# Side-chain changes in a minibinder against a Bacillus YopX domain protein

The target is a YopX protein domain-containing protein from *Bacillus*.

Target sequence: MILFRGKPIEDYGDTKWFYGNAVMNYEDNLAYIESPGQGFVPVEWESVSQYIGLKDSSDKKQMVFAGDIIVGKRPSHWHGGYDNVKGVVCFSGTRYGFEVNGMGGGDLHSIELIEVIGNIYDNKDLLDNEYNKLK

Starting minibinder, 93 residues: SRAEAIKILKLIIWISKIMLASKLTREEQLGDVGRMLRFASKLGKLDREAGEELERMLEELERMVENPGVTDEEIARAIEEVLAKAQEFLAQQ

Computed backbone of the complex, before any changes:
Amino acid sequence: MILFRGKPIEDYGDTKWFYGNAVMNYEDNLAYIESPGQGFVPVEWESVSQYIGLKDSSDKKQMVFAGDIIVGKRPSHWHGGYDNVKGVVCFSGTRYGFEVNGMGGGDLHSIELIEVIGNIYDNKDLLDNEYNKLK
Amino acid sequence: SRAEAIKILKLIIWISKIMLASKLTREEQLGDVGRMLRFASKLGKLDREAGEELERMLEELERMVENPGVTDEEIARAIEEVLAKAQEFLAQQ
């Protein structure tokens, strides 16, 4: 399924994200989400995010988008346990692959118990605290 | 600022073009017109003439979309008028 989200540039109360087709003007950095029943909702350029085609392992089965912050566990090739994963979901622009940029990052396919805990637009503090601890 | 007025005009222009290219319900058209009205109001704080004229035109367009007796062709013509006027104001910037 092809789907995008974006944060509206205006205040829509409890609605913080719109989901649908994205229309992007790269010349002027203008974007909107085509929202059924709402029309074309202008959104922040940097917030436009693609659904990666994967739902997380939580009971809610949350859709995973580029820019989401996820946690999970990766089976270790070097020992019999698991490595903790925490990072941002990114695309590889040249190879069409899911990657996690962060602690225990890399290929998404080998990560178990994936859970979306936020995104870089709403919850960037989740990454700052973890990076500070790792220093 | 002049840069902010230009951005608002470009937003109104792009919404108008997409409305003309899309099959929208009256509810969706009202959503788009409402957003353009708010942008025109913000524009009026930066360029009073442009904001007031676009707001007047968009208020009429809103009334047309709300009226089931107004045809889709009439609405398309009114959107084309908004588009043309916004383009004129953009060129004056």
């Amino acid at each position: 399924m092809i789907l995008f989200r974006g944060k509206p540039i205006e205040d829509y109360g409890d609605t913080k994200w719109f989901y649908g087709n994205a229309v992007m003007n790269y010349e002027d950095n203008l974007a909107y989400i085509e929202s059924p029943g709402q029309g074309f909702v202008p959104v922040e350029w940097e917030s436009v995010s693609q659904y990666i085609g994967l739902k997380d392992s939580s009971d809610k089965k949350q859709m995973v988008f580029a820019g989401d912050i996820i946690v999970g566990k990766r089976p270790s090739h070097w020992h019999g346990g698991y490595d903790n994963v925490k990072g941002v979901v990114c695309f590889s622009g040249t190879r069409y692959g899911f990657e996690v940029n962060g602690m225990g990052g890399g290929d998404l396919h080998s990560i178990e118990l994936i859970e979306v805990i936020g995104n870089i637009y709403d919850n960037k503090d989740l990454l700052d605290n973890e990076y500070n601890k790792l220093k | 600022s002049r840069a902010e007025a230009i951005k608002i005009l470009k937003l109104i222009i792009w919404i108008s073009k997409i409305m003309l290219a899309s099959k929208l319900t009256r509810e969706e058209q009202l959503g788009d017109v409402g957003r353009m009205l708010r942008f025109a109001s913000k524009l009026g704080k930066l360029d009073r003439e442009a904001g007031e004229e676009l707001e007047r035109m968009l208020e009429e367009l809103e009334r047309m979309v709300e009226n089931p007796g107004v045809t889709d062709e009439e609405i398309a013509r009114a959107i084309e008028e908004v588009l043309a006027k916004a383009q004129e104001f953009l060129a004056q910037q």

All structures and changes in binding described here come from computational prediction, not from laboratory measurement.

## E to K at position 28

The first design changes E to K at position 28, in the binder's second helix, and predicted affinity decreases. The glutamate lies against target G37 and G39 and hydrogen-bonds to the G37 backbone. Lysine may be unable to preserve this arrangement, but its complex is too uncertain to interpret. The starting design remains the running best.

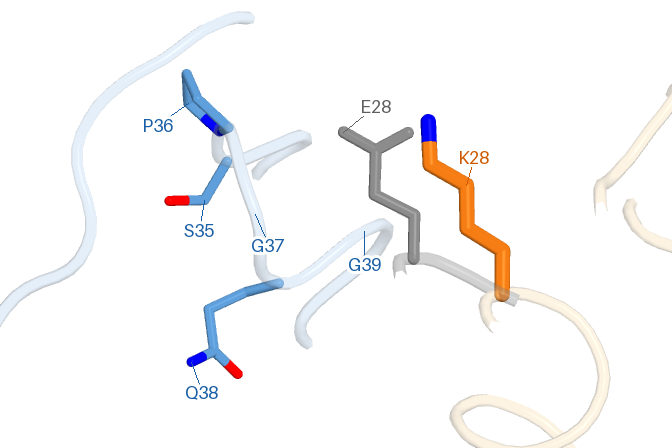
E (gray) to K (orange) at binder position 28, with target residues S35 to G39 in blue. Throughout, dashed lines are the polar contacts of just the one model drawn; the text counts only contacts that most of the models share.

## L to M at position 24

Changing L to M at position 24 leaves predicted affinity essentially unchanged. From this binder loop, either side chain rests against target F40, suggesting that the two hydrophobic residues serve equally well. Leucine stays.

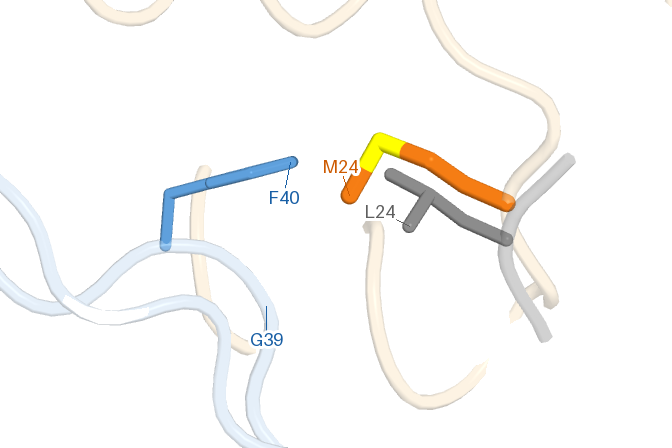
L to M at binder position 24, beside target G39 and F40.

## K to R at position 7

The change of K to R at position 7, in the first helix, is expected to enhance affinity. Lysine has no persistent contact with the target, whereas arginine grazes target D28, N29 and L30. Its broader charged group may help, although such faint contacts explain little. This design becomes the running best.

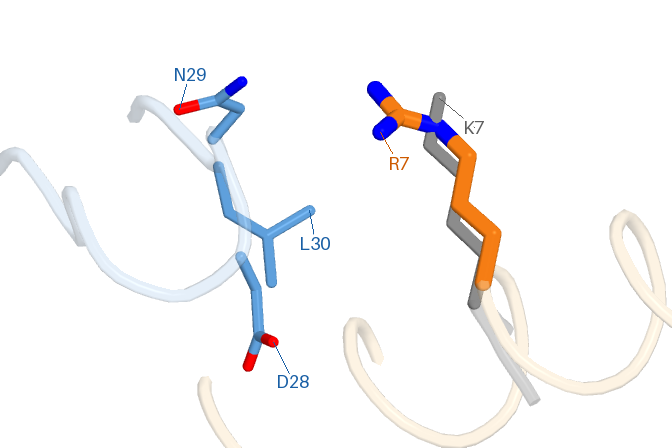
K to R at binder position 7, with target D28, N29 and L30.

## R to N at position 38

With R to N at position 38, in the second helix, the modelled interface deteriorates sharply. Arginine forms a salt bridge with E10 in a target loop, which a short, neutral asparagine cannot reproduce. That is the likely cause, though the variant cannot be placed reliably on the target. Arginine is retained.

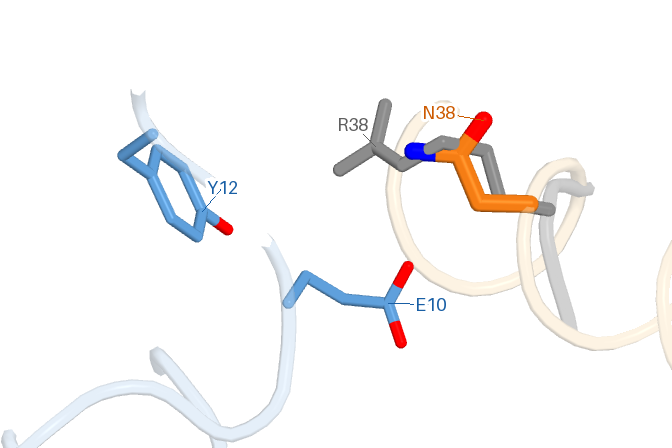
R to N at binder position 38, with target E10 and Y12.

## S to N at position 22

The design carrying S to N at position 22 is inferior to the running best by the score. Serine, in a binder loop, sits against target F40, while asparagine only brushes it. The larger polar amide may fit less comfortably beside the aromatic ring, and serine is kept.

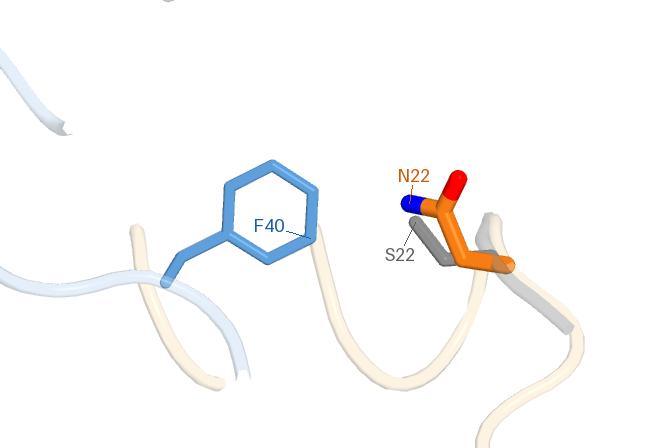
S to N at binder position 22, beside target F40.

## I to M at position 18

Predicted affinity increases greatly with I to M at position 18, in the first helix. Isoleucine contacts target Y32 and F40; methionine keeps F40 and exchanges Y32 for V23. Binder L11 also gains contact with target P42. A flexible, unbranched chain plausibly reaches further across these hydrophobic strand residues and lets the helix settle. M18 joins R7 in the running best.

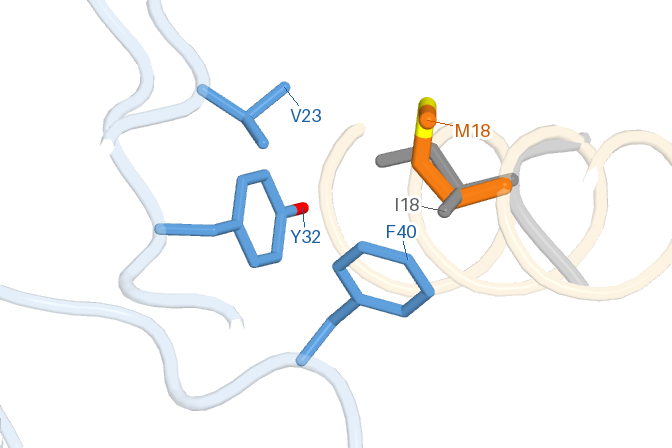
I to M at binder position 18, with target V23, Y32 and F40.

## R to V at position 35

Changing R to V at position 35, in the second helix, is expected to reduce affinity severely. Arginine hydrogen-bonds to target Y12 and the backbone of Q38 and F40, while lying along V41. Valine meets only target P42, which binder F39 no longer contacts. The loss probably reflects valine's short reach and lack of side-chain hydrogen-bond donors. The change is discarded.

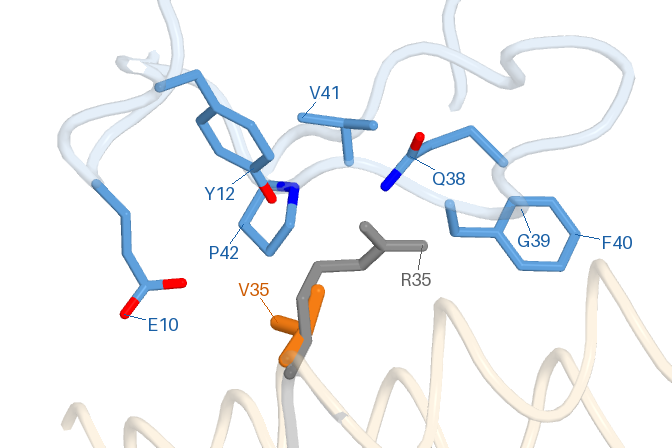
R to V at binder position 35, with target E10, Y12 and Q38 to P42.

## E to L at position 28

The modelled interface deteriorates greatly with E to L at position 28. Leucine still touches target G37 but loses glutamate's hydrogen bond to that backbone and its contacts with Q38 and G39. Elsewhere, binder L11 parts from target Y32 and P42, and binder F39 from target I9. New contacts, including a salt bridge from binder R7 to target E44, do not compensate. Since lysine also fares poorly, glutamate's particular polar fit appears important, and it stays.

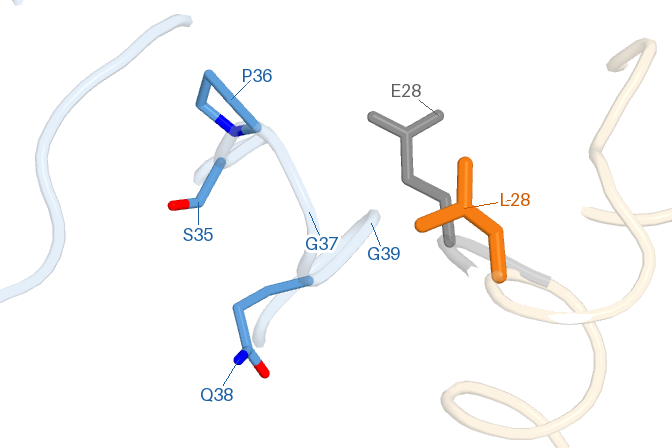
E to L at binder position 28, with target S35 to G39.

## D to L at position 32

With D to L at position 32, in the second helix, predicted affinity decreases steeply. Aspartate nestles against target G39 and F40 and hydrogen-bonds to the F40 backbone; leucine keeps only nonpolar contact with F40. Contacts along the first helix also rearrange, with binder L11 again losing target Y32 and P42. The hydrogen bond may help hold the binder in register. Aspartate remains.

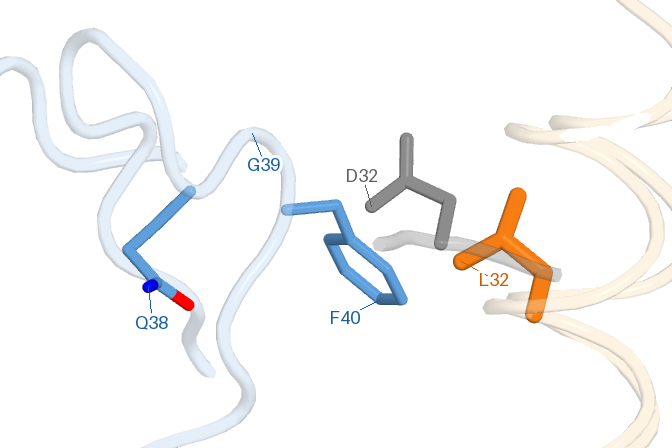
D to L at binder position 32, with target Q38, G39 and F40.

## R to V at position 7

A change of R to V at position 7 has little effect on predicted affinity. In the running best, arginine hydrogen-bonds to the backbone of target N29, whereas valine finds no lasting partner. The bond therefore seems dispensable here, and the contacts leave arginine's earlier advantage over lysine unexplained. R7 is carried forward.

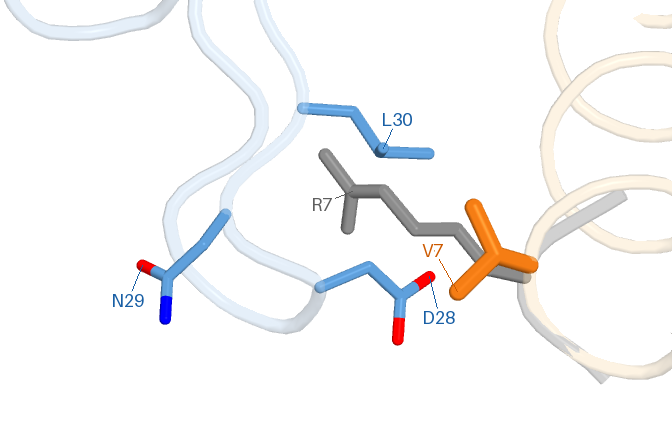
R to V at binder position 7, with target D28, N29 and L30.

## L to Y at position 11

The design with L to Y at position 11, in the first helix, is comparable to the running best by the score. Both residues contact target L30 and P42 and hydrogen-bond through their own backbone to target Y32. The larger ring also touches target I9 and Y32, but binder F39 loses contact with target E10, perhaps offsetting the gain. Leucine is kept.

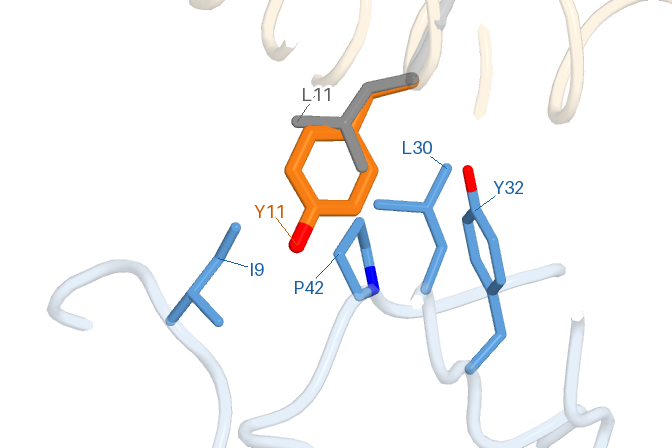
L to Y at binder position 11, with target I9, L30, Y32 and P42.

## D to F at position 32

Changing D to F at position 32 gives a design that is far inferior by the score. Like leucine, phenylalanine touches target F40 but gives up the hydrogen bond to its backbone and the contact with G39. Binder L11 loses target Y32 and P42, and binder M18 shifts from target V23 to Y32. Hydrophobic bulk apparently cannot replace the small, polar aspartate, which stays.

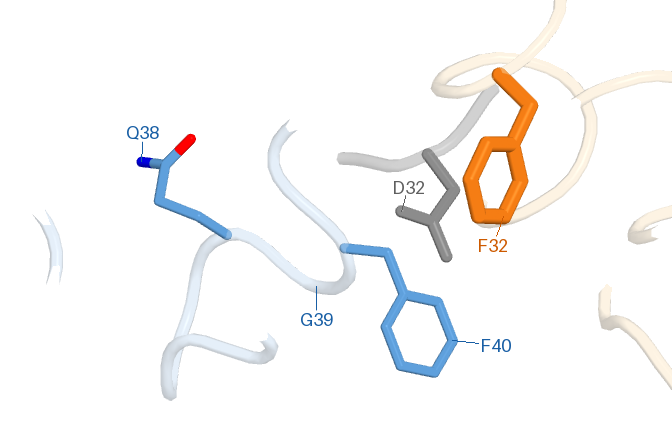
D to F at binder position 32, with target Q38, G39 and F40.

## F to I at position 39

Predicted affinity decreases sharply with F to I at position 39, in the second helix. The phenyl ring spans target I9, E10 and P42, whereas isoleucine merely skims E10. Binder M18 also loses target V23. Hydrophobicity alone seems insufficient without the ring's reach and breadth. The running best keeps phenylalanine.

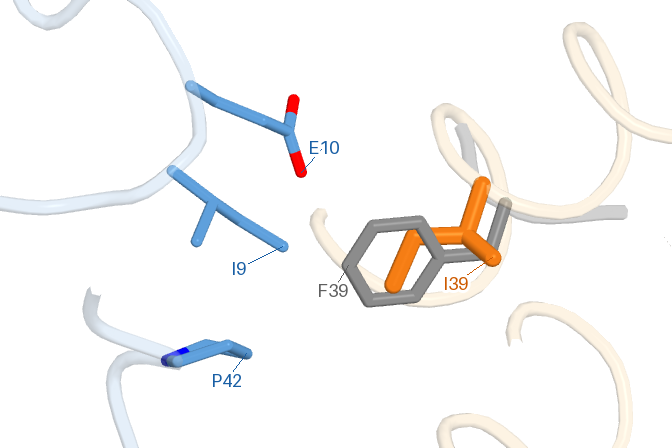
F to I at binder position 39, with target I9, E10 and P42.

## R to A at position 38

The change of R to A at position 38 is expected to reduce affinity greatly. Alanine loses both the salt bridge to target E10 and the hydrogen bond to target Y12, while the binder's L11 side chain trades target P42 for Y32. Together with the asparagine result, this suggests a need for a long, positively charged residue. R38 remains.

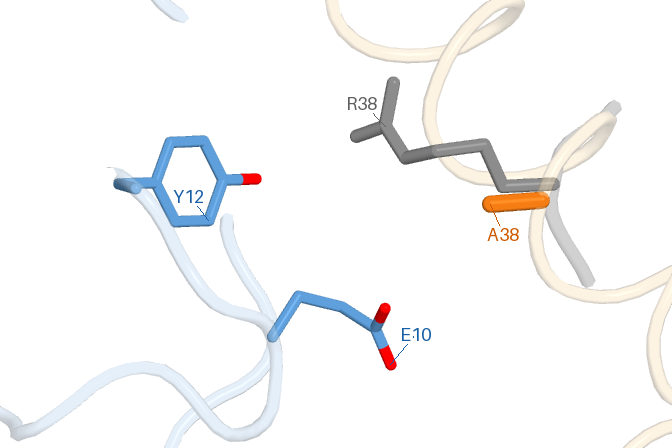
R to A at binder position 38, with target E10 and Y12.

## L to R at position 11

Predicted affinity holds roughly steady with L to R at position 11. Arginine preserves the contact with target L30 and the bond from its own backbone to Y32, and touches I9 instead of P42. A few neighbouring contacts shift, with binder F39 again losing target E10. Arginine's aliphatic stem may stand in for leucine at this apparently tolerant site. The running best is unchanged.

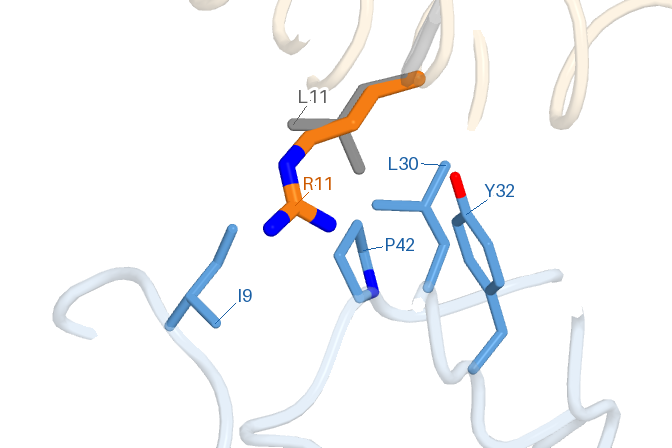
L to R at binder position 11, with target I9, L30, Y32 and P42.

## W to D at position 14

With W to D at position 14, in the first helix, the modelled interface improves. Tryptophan covers target V23, N25, L30 and Y32. The much smaller aspartate stays against Y32 and hydrogen-bonds to both N25 and Y32. The side chains of binder L11 and M18 now also meet target Y32, although L11 loses its backbone bond to it. Pairing with these polar strand residues may be worth more than covering them. This design becomes the running best.

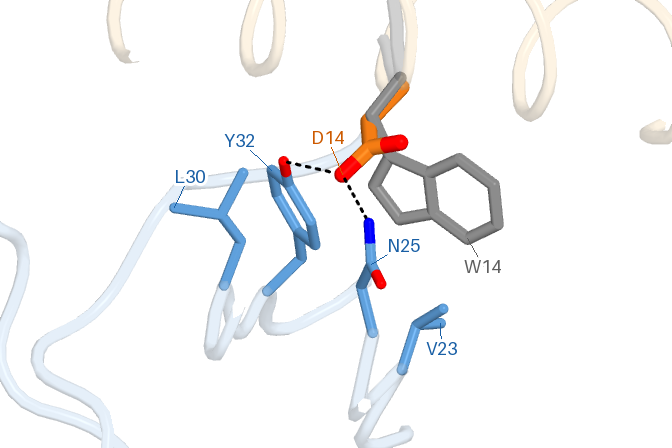
W to D at binder position 14, with target V23, N25, L30 and Y32.

## The final design

The best design overall combines K to R at position 7, I to M at position 18 and W to D at position 14. It is far superior to the start by the score, and its interface is predicted with confidence.

Final sequence: SRAEAIRILKLIIDISKMMLASKLTREEQLGDVGRMLRFASKLGKLDREAGEELERMLEELERMVENPGVTDEEIARAIEEVLAKAQEFLAQQ

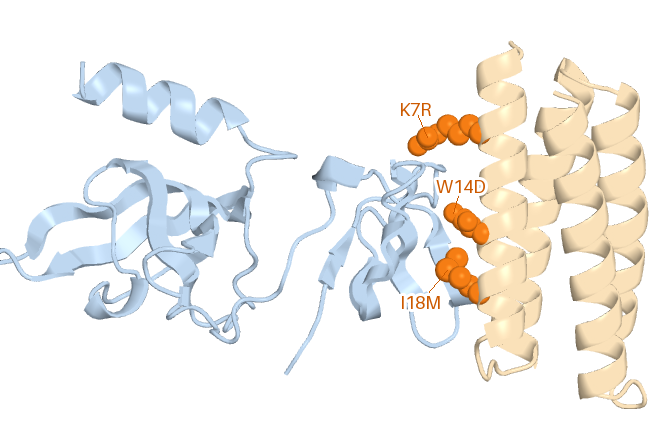
The final complex, with the target pale blue, the binder pale orange and the changed side chains R7, D14 and M18 as orange spheres.

## What the predictions favor against this target

On the binder's second helix, the predictions favor polar side chains with specific partners. Acidic E28 and D32 hydrogen-bond to the target backbone at G37 and F40, respectively. Binder R35 reaches target Y12 and the backbone of Q38 and F40, while binder R38 pairs with target E10 and Y12. Beside them, a broad aromatic ring at position 39 covers target I9, E10 and P42.

On the first helix, they favor flexible, hydrophobic methionine at position 18, against target V23, Y32 and F40, and a small hydrogen-bonding aspartate at position 14, facing target N25 and Y32. In the binder loop, serine at position 22 and either leucine or methionine at position 24 suit target F40. There is more freedom at position 11, which accepts leucine, tyrosine or arginine, and at position 7, where arginine outperforms lysine but can give way to valine.

The changes to avoid, by these predictions, are hydrophobic replacements at binder positions 28, 32 and 35, charge reversal at 28, short neutral residues at 38, loss of the ring at 39 and asparagine at 22.